The starting design is an antibody Fv, a paired heavy and light variable domain, that has no well-defined position on its target in the initial prediction. The target is a putative bacterial pterin-4-alpha-carbinolamine dehydratase. All structures and binding effects described here are computed, and however plausible, none has been measured.

Target sequence: MKNVKDLKSGVCIPCEQGGDPMNASQISNYTSQVPQWEVIDKENVAKLMRKFKFKNFIEAISFADKVGALAEKNGHHPKLIVEWGKVTVFWWTHAVGGLHRNDFIMAAKTDDLSIY

Starting design: VH: DVQLQESGPSLVKPSQTLSLTCSVTGDSITRGYWSWIRKFPGNRLEYMGYVPLREPNYYNPSLKSRISITRDTSKNQYYLDLNSVTTEDTATYYCANGFLYYWGQGTLVTVSA VL: DIVLTQSPATLSVTPGNSVSLSCRASQSIRNFLHWYQQKSHESPRLLIKFARNLQSGIPSRFSGSGSGTDFTLSINSVETEDFGMYFCQQLYSEPPTFGGGTKLEIK

Predicted starting complex, target first:
């Protein structure tokens, strides 16, 4: 298998309704580049999820704003849950009813926003 | 609700082709990918392969050139052909969706002279 | 191929008691594991997706845990309808493979 290009520099592409979602093998290969993200499945829709921790609510809100700006720039939008000291980010592609390459690109870009 | 139902002969002679149909209701076979699995006597399960809409089919290397999976989107059905069967192909055959969330009831196929 | 080893092969339990079933993978499969129940003369029924995600319509007494190589299916307060075969299945790499099963039977 050829080495996948750096996901964080990738470009999201429009996705046609009813295309093939990724199979499990494709998903497992891409998750190696975003190892802190977990694959979950709700109502038969596979999604990427990561929880980001912060020391207070203000920092959590600030991070969520950065993810929002990232989402608008790339034309692909997440679900966010913001709580005191925590932001949970979900990526998936409605058009295919599951995971698409775009979701991994956005997960990688989201990781770059995180603070140490 | 997605439902799958296998149909086809219950008895096939050695060296012939085993052919089965999976009829799908509650979802379109143009979405996702669609699988065949078999269960041997003694409860061993083997994944056989899948058919997607646009990408190439996947076939388990253990079945190689003997297996073919095809579909007819107008009938919302997909098919299994297994060539050159032997008594070792006696199993219960299941169809299922791509992540194996929904399975058919299964159909026992006996390969016997 | 990734080998899944289930233990024990048979587990006898009195209804009302709780049990745990083990599935061990020959290499890391992260959380790419499903659990199924199969009763005699029935098709497999999905219980747990991706190690921990309970399938819709499955009673909450079923739960899954684990990651990497070691996985557990837990059934709290076993009911009479729970007896049957249980299989784990990996979808980390092709071909997907299945464990040999654990038979849950009445003591």
């Amino acid at each position: 298998m050829k080495n996948v290009k750096d996901l964080k520099s990738g470009v999201c592409i429009p996705c046609e309704q009813g295309g093939d979602p990724m199979n499990a093998s494709q998903i497992s290969n891409y998750t190696s580049q975003v190892p802190q993200w977990e694959v979950i499945d709700k109502e038969n829709v596979a999604k990427l999820m990561r929880k980001f921790k912060f020391k207070n609510f203000i920092e959590a809100i600030s991070f969520a704003d950065k993810v929002g700006a990232l989402a608008e720039k790339n034309g692909h939008h997440p679900k966010l849950i913001v709580e005191w000291g925590k932001v949970t980010v979900f990526w998936w592609t409605h058009a295919v009813g599951g995971l698409h390459r775009n979701d991994f690109i956005m997960a990688a870009k989201t990781d770059d926003l995180s603070i140490y | 609700d997605v439902q799958l139902q296998e149909s086809g002969p219950s008895l096939v002679k050695p060296s012939q082709t085993l052919s089965l149909t999976c009829s799908v209701t509650g979802d379109s076979i143009t979405r996702g990918y669609w699988s065949w699995i078999r269960k041997f006597p003694g409860n061993r399960l083997e994944y056989m392969g899948y058919v997607p809409l646009r990408e190439p089919n996947y076939y388990n290397p253990s079945l190689k050139s003997r297996i073919s999976i095809t579909r007819d989107t107008s009938k919302n059905q997909y098919y299994l052909d297994l060539n050159s069967v032997t008594t070792e192909d006696t199993a219960t055959y299941y169809c299922a969706n791509g992540f194996l969330y929904y399975w058919g009831q299964g159909t026992l196929v006996t390969v016997s002279a | 191929d990734i080998v899944l080893t289930q233990s024990p092969a048979t587990l006898s339990v009195t209804p009302g008691n709780s049990v745990s079933l083990s599935c061990r993978a020959s290499q890391s499969i992260r959380n790419f594991l499903h659990w199924y129940q199969q009763k005699s003369h029935e098709s497999p029924r999905l219980l747990i997706k991706f190690a921990r995600n309970l399938q819709s319509g499955i009673p909450s007494r079923f739960s899954g845990s684990g990651s990497g190589t070691d996985f557990t299916l837990s059934i709290n307060s076993v009911e009479t309808e729970d007896f049957g075969m249980y299989f784990c299945q990996q979808l980390y790499s092709e071909p997907p493979t299945f464990g040999g099963g654990t038979k849950l039977e009445i003591k």

Residues are numbered sequentially along each chain. Each trial is compared with the reference, the best design up to that point.

Trial 1 makes light F50I, in CDR-L2: a worse binder, by prediction. The edit trades a flat aromatic ring for a smaller, branched side chain. Neither version settles on the target, so no particular contact accounts for the loss, and F50 stays.

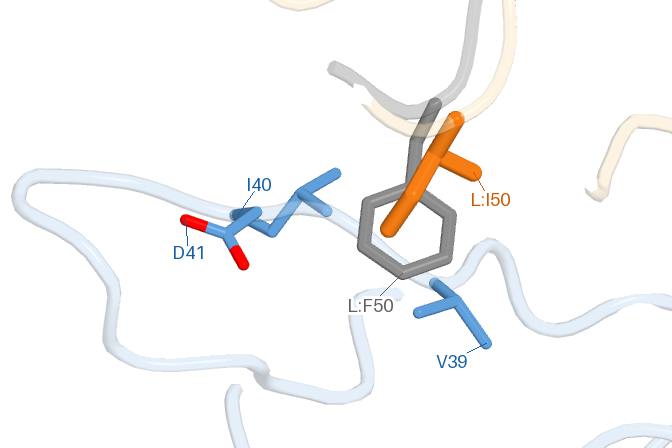
Light F50I near target V39, I40 and D41, with the old side chain in gray, the new one in orange and target residues in blue. Dashes in these pictures mark polar contacts in a single prediction; the text goes by what most predictions agree on, which may be fewer bonds.

In trial 2, the model estimates that heavy P52V, in CDR-H2, leaves binding about unchanged. Valine lifts proline's constraint on the backbone, but the placement of the Fv remains uncertain. The starting design is still the reference.

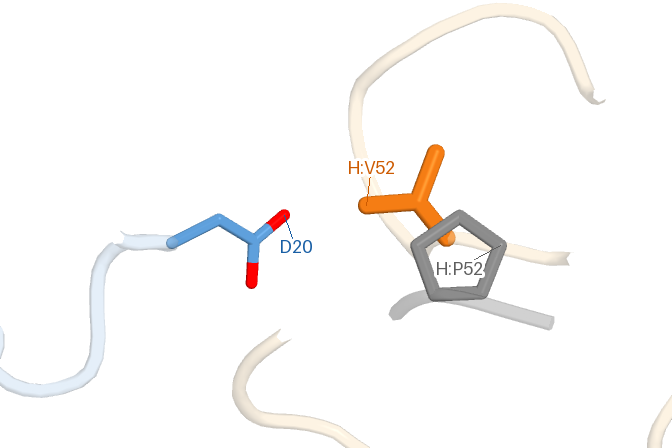
Heavy P52V, shown with target D20.

The heavy L53S variant of trial 3 is predicted to bind the target better. The Fv now takes a defined position, with this CDR-H2 serine hydrogen bonding to D20 in a target loop. A small hydroxyl plausibly suits the carboxylate better than leucine, whose side chain offers no hydrogen bond. This variant becomes the reference.

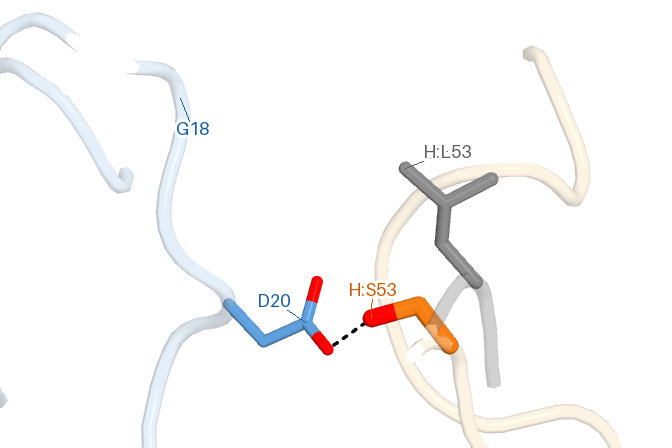
Heavy L53S, shown with target G18 and D20.

After heavy G32P and Y33L in trial 4, predicted binding deteriorates sharply. In the reference, these CDR-H1 residues meet the same target loop: the heavy G32 backbone hydrogen bonds to target D20, and heavy Y33 rests against target N23. With both edits, the Fv no longer has a reliable placement. Proline restricts the backbone and lacks an amide hydrogen, while leucine removes the ring, so either could be responsible. Neither is kept.

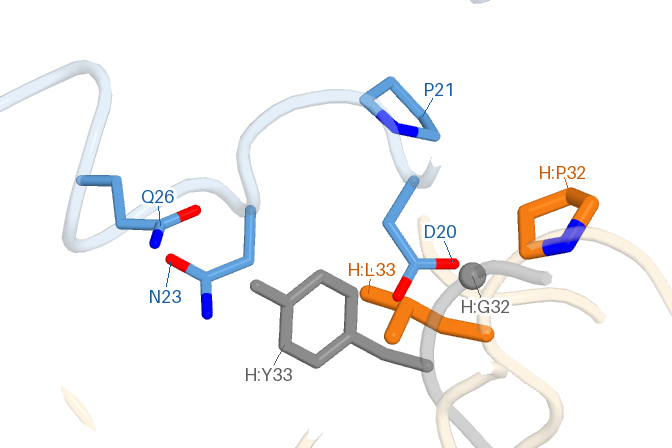
Heavy G32P and Y33L, shown with target D20, P21, N23 and Q26.

Trial 5 makes light P96Y, in CDR-L3: a much better binder, by prediction. Proline has no lasting contact with the target, whereas tyrosine just reaches target N23, A24 and S25, where a helix begins. Light E94 also gains a hydrogen bond to target S25. The ring's slight contact seems too little for so large a gain, so a repositioned CDR-L3 may contribute. Y96 joins the reference.

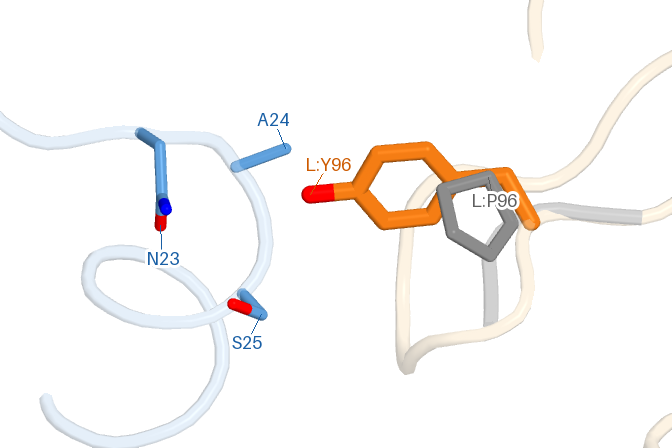
Light P96Y, shown with target N23, A24 and S25.

In trial 6, the model estimates that heavy Y50W with light N53H diminishes binding. In CDR-H2, tryptophan loses the tyrosine's hydrogen bond to target N23 and only grazes that residue. In CDR-L2, histidine still lies against target I40 but hydrogen bonds to target E38 in place of the target D41 backbone. Bonds from light R30 to the target W37 backbone and from light K49 to target N44 also disappear. The new bond apparently cannot offset these losses, and both edits are dropped.

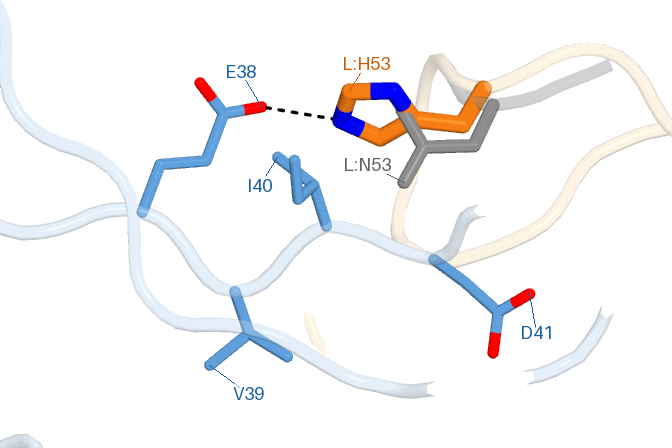
Light N53H, shown with target E38, V39, I40 and D41.

The trial 7 variant, with heavy S53I and light R52I, is predicted to bind worse. Heavy I53 lies against target D20 and bonds to it through the backbone, but has no hydroxyl to offer. Light I52, in CDR-L2, gives up arginine's salt bridge with target E38, and neighboring light N53 loses its hold on target I40 and D41. Both edits put hydrocarbon beside an acid, a likely cost, though their shares cannot be separated. The reference stands.

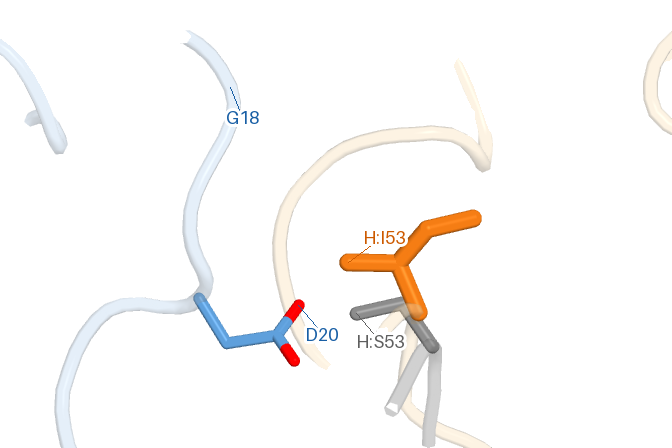
Heavy S53I, shown with target G18 and D20.

After heavy R54K and F99M in trial 8, predicted binding improves. In CDR-H2, arginine's salt bridge with target E16 gives way to a lysine that brushes target D20. In CDR-H3, phenylalanine packs against target N23, A24 and I27, while methionine keeps only A24. These sparser contacts do not explain the gain, and neither edit can be credited alone. Both are carried forward.

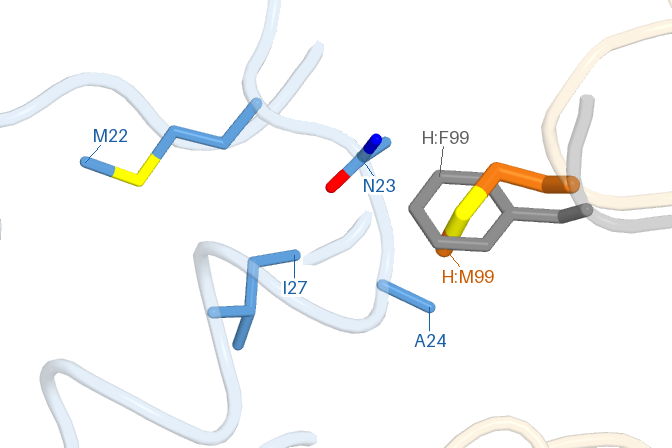
Heavy F99M, shown with target M22, N23, A24 and I27.

Trial 9 makes light S93K, in CDR-L3: no real change in predicted binding. Neither serine nor lysine holds a contact with the target, so the added charge seems to find no partner. S93 stays.

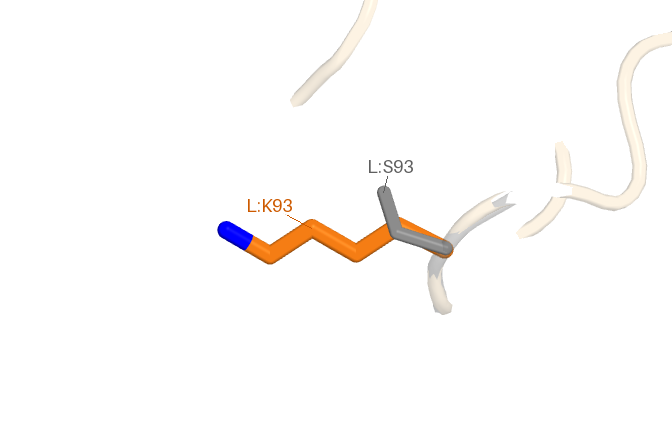
Light S93K, with no target residue near enough to be drawn.

In trial 10, the model estimates that heavy P52S with light N31K leaves binding much as it was. Heavy position 52 has no stable target contact either way. In CDR-L1, asparagine's hydrogen bond to the target V39 backbone is exchanged for lysine's packing and salt bridge with target E38. Heavy K54 also settles against target D20, and heavy M99 against target N23. Gains and losses may simply cancel, and the pair is not adopted.

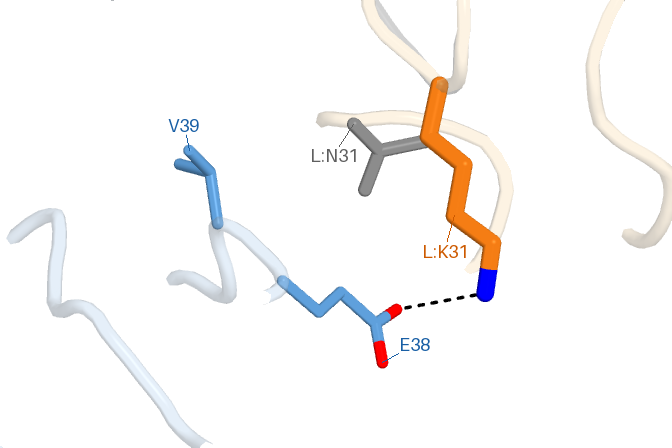
Light N31K, shown with target E38 and V39.

The heavy Y101F variant of trial 11 is expected to bind far worse. This CDR-H3 tyrosine hydrogen bonds to target D41 and packs against target N44. Phenylalanine lies against both but cannot form the bond. Since only the hydroxyl is removed, its pairing with the aspartate appears to be a key interaction. Y101 is retained.

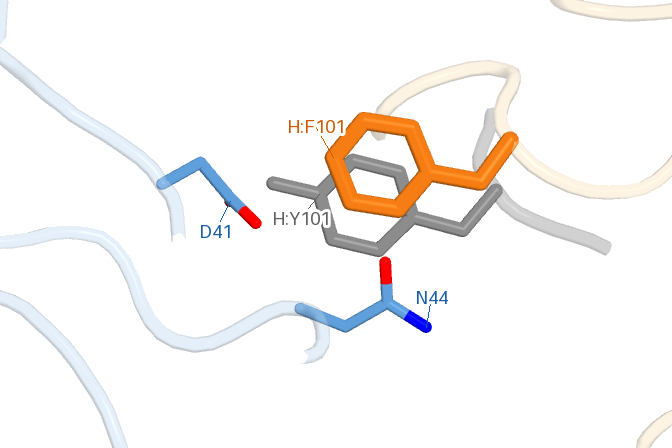
Heavy Y101F, shown with target D41 and N44.

After heavy P52S and light R30G in trial 12, predicted binding improves. Heavy S52 again has no steady target contact, although heavy K54 comes to rest on target D20. In CDR-L1, glycine forfeits arginine's hydrogen bonds to target T31 and to the backbone of target P35 and W37. Those bonds may scarcely repay the cost of immobilizing a long, well-solvated side chain, but the contacts leave the gain largely unexplained. Both edits enter the reference, with the credit unassigned.

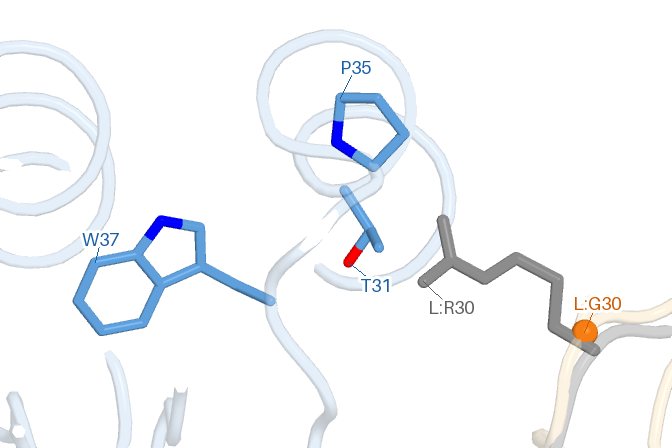
Light R30G, shown with target T31, P35 and W37.

Trial 13 makes light L91K, in CDR-L3: a far worse binder, by prediction. Lysine packs against target A24 as leucine does, but brings a charge to a nonpolar methyl group, which is probably costly. Light Y96 gains contact with that alanine while heavy M99 loses it, and heavy Y33 loses a hydrogen bond to target Q26. L91 stays.

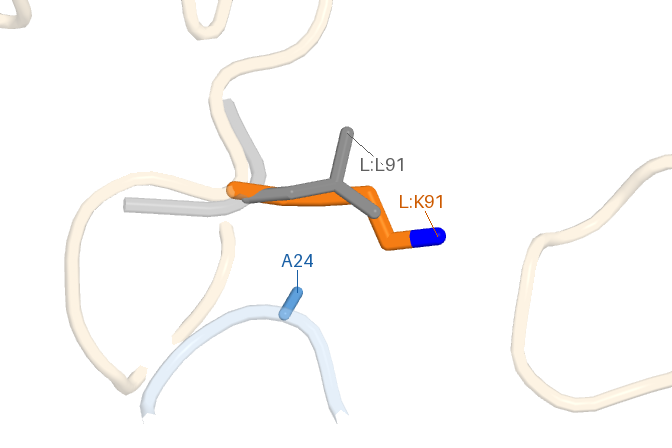
Light L91K, shown with target A24.

In trial 14, the model estimates that light S93K, now tried on the newer reference, again has little effect on binding. Both side chains only skim target S25. The heavy G32 backbone bond to target D20 is lost without evident cost, and the edit is not kept.

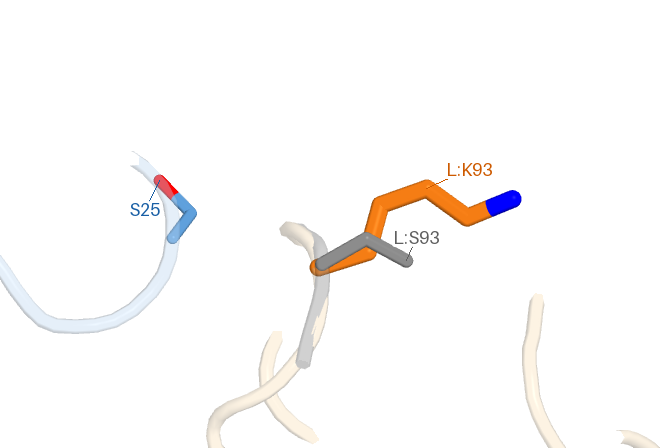
Light S93K, shown with target S25.

The light Y92A variant of trial 15 is predicted to bind about equally well. This CDR-L3 tyrosine lies against target S28 and hydrogen bonds to it through the backbone, whereas alanine makes only glancing contact with target S25 and S28. The ring therefore seems to add little, but the reference keeps it.

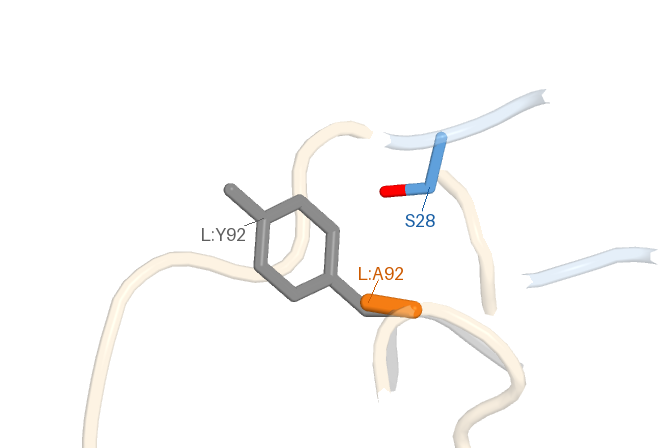
Light Y92A, shown with target S28.

After light Y96D in trial 16, predicted binding deteriorates. In the current reference, the tyrosine packs against target S25 and hydrogen bonds to its backbone. Aspartate, like the original proline, makes no lasting contact, suggesting that this position needs a side chain with more reach. Light E94 gains packing on target S25, but light F32 loses contact with target V39. Y96 is retained.

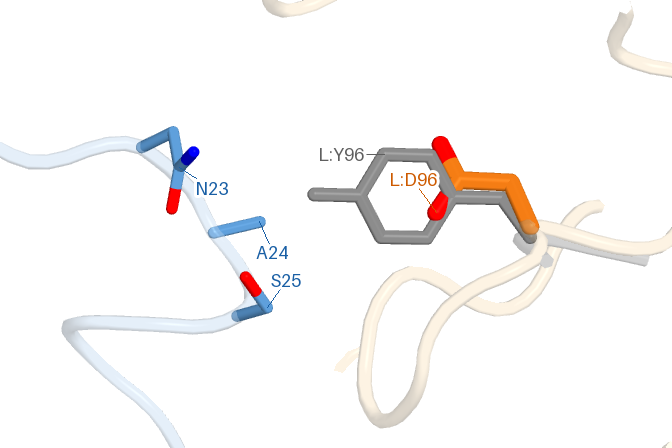
Light Y96D, shown with target N23, A24 and S25.

Trial 17 makes light R52N and Y92A: no appreciable change in predicted binding. Asparagine loses the salt bridge with target E38 and hardly touches it, while alanine again gives up the hold on target S28. Since Y92A alone is also neutral, the salt bridge appears dispensable, at least with a polar replacement. Neither edit is adopted.

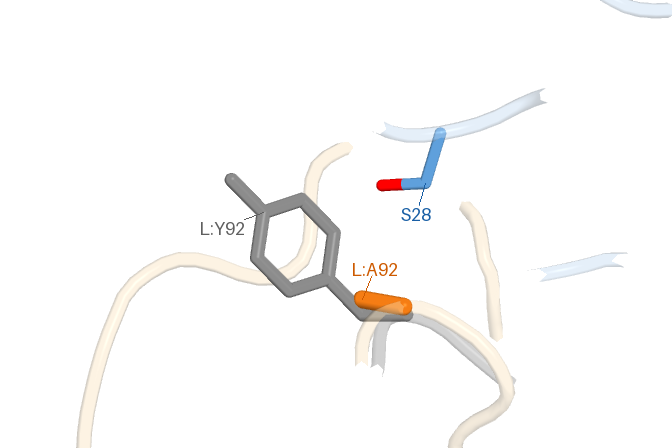
Light Y92A, shown with target S28.

The best design overall is the one from trial 12, carrying heavy P52S, L53S, R54K and F99M with light R30G and P96Y. It is predicted to bind far better than the start, through a confidently modelled interface.

Final design: VH: DVQLQESGPSLVKPSQTLSLTCSVTGDSITRGYWSWIRKFPGNRLEYMGYVSSKEPNYYNPSLKSRISITRDTSKNQYYLDLNSVTTEDTATYYCANGMLYYWGQGTLVTVSA VL: DIVLTQSPATLSVTPGNSVSLSCRASQSIGNFLHWYQQKSHESPRLLIKFARNLQSGIPSRFSGSGSGTDFTLSINSVETEDFGMYFCQQLYSEPYTFGGGTKLEIK

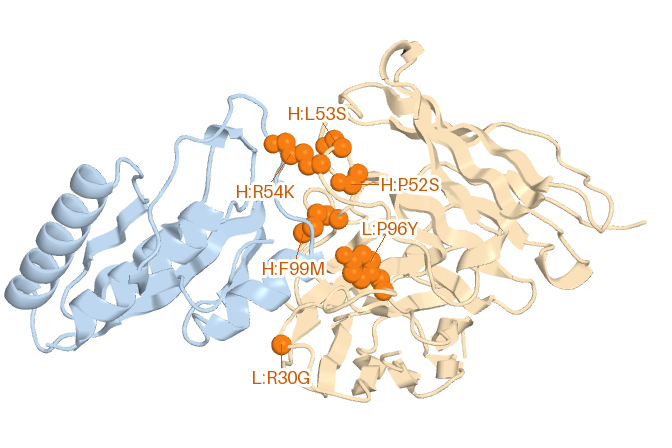
The final complex, with the target in pale blue, the binder in pale orange and side chains that differ from the start as orange spheres.

The predictions favor a binder that offers hydroxyls to the target's aspartates and uncharged bulk to the start of its helix. Single edits give the clearest support for tyrosine at heavy 101 against target D41, serine at heavy 53 against target D20, nonpolar leucine at light 91 over target A24, and tyrosine at light 96 reaching target S25. Heavy G32, Y33 and Y50, which meet target D20, N23 and Q26, also look worth keeping, as does light N53 beside target I40 and D41, though these are tested only in paired edits. Light F50, which ends up against target V39 and D41, is preferred to isoleucine. Light 92 and 93 appear tolerant, and a salt bridge to target E38 brings no clear benefit. The predictions argue against removing the hydroxyl at heavy 101, placing a charge over target A24, shortening light 96, or setting purely nonpolar side chains against the target's acidic residues.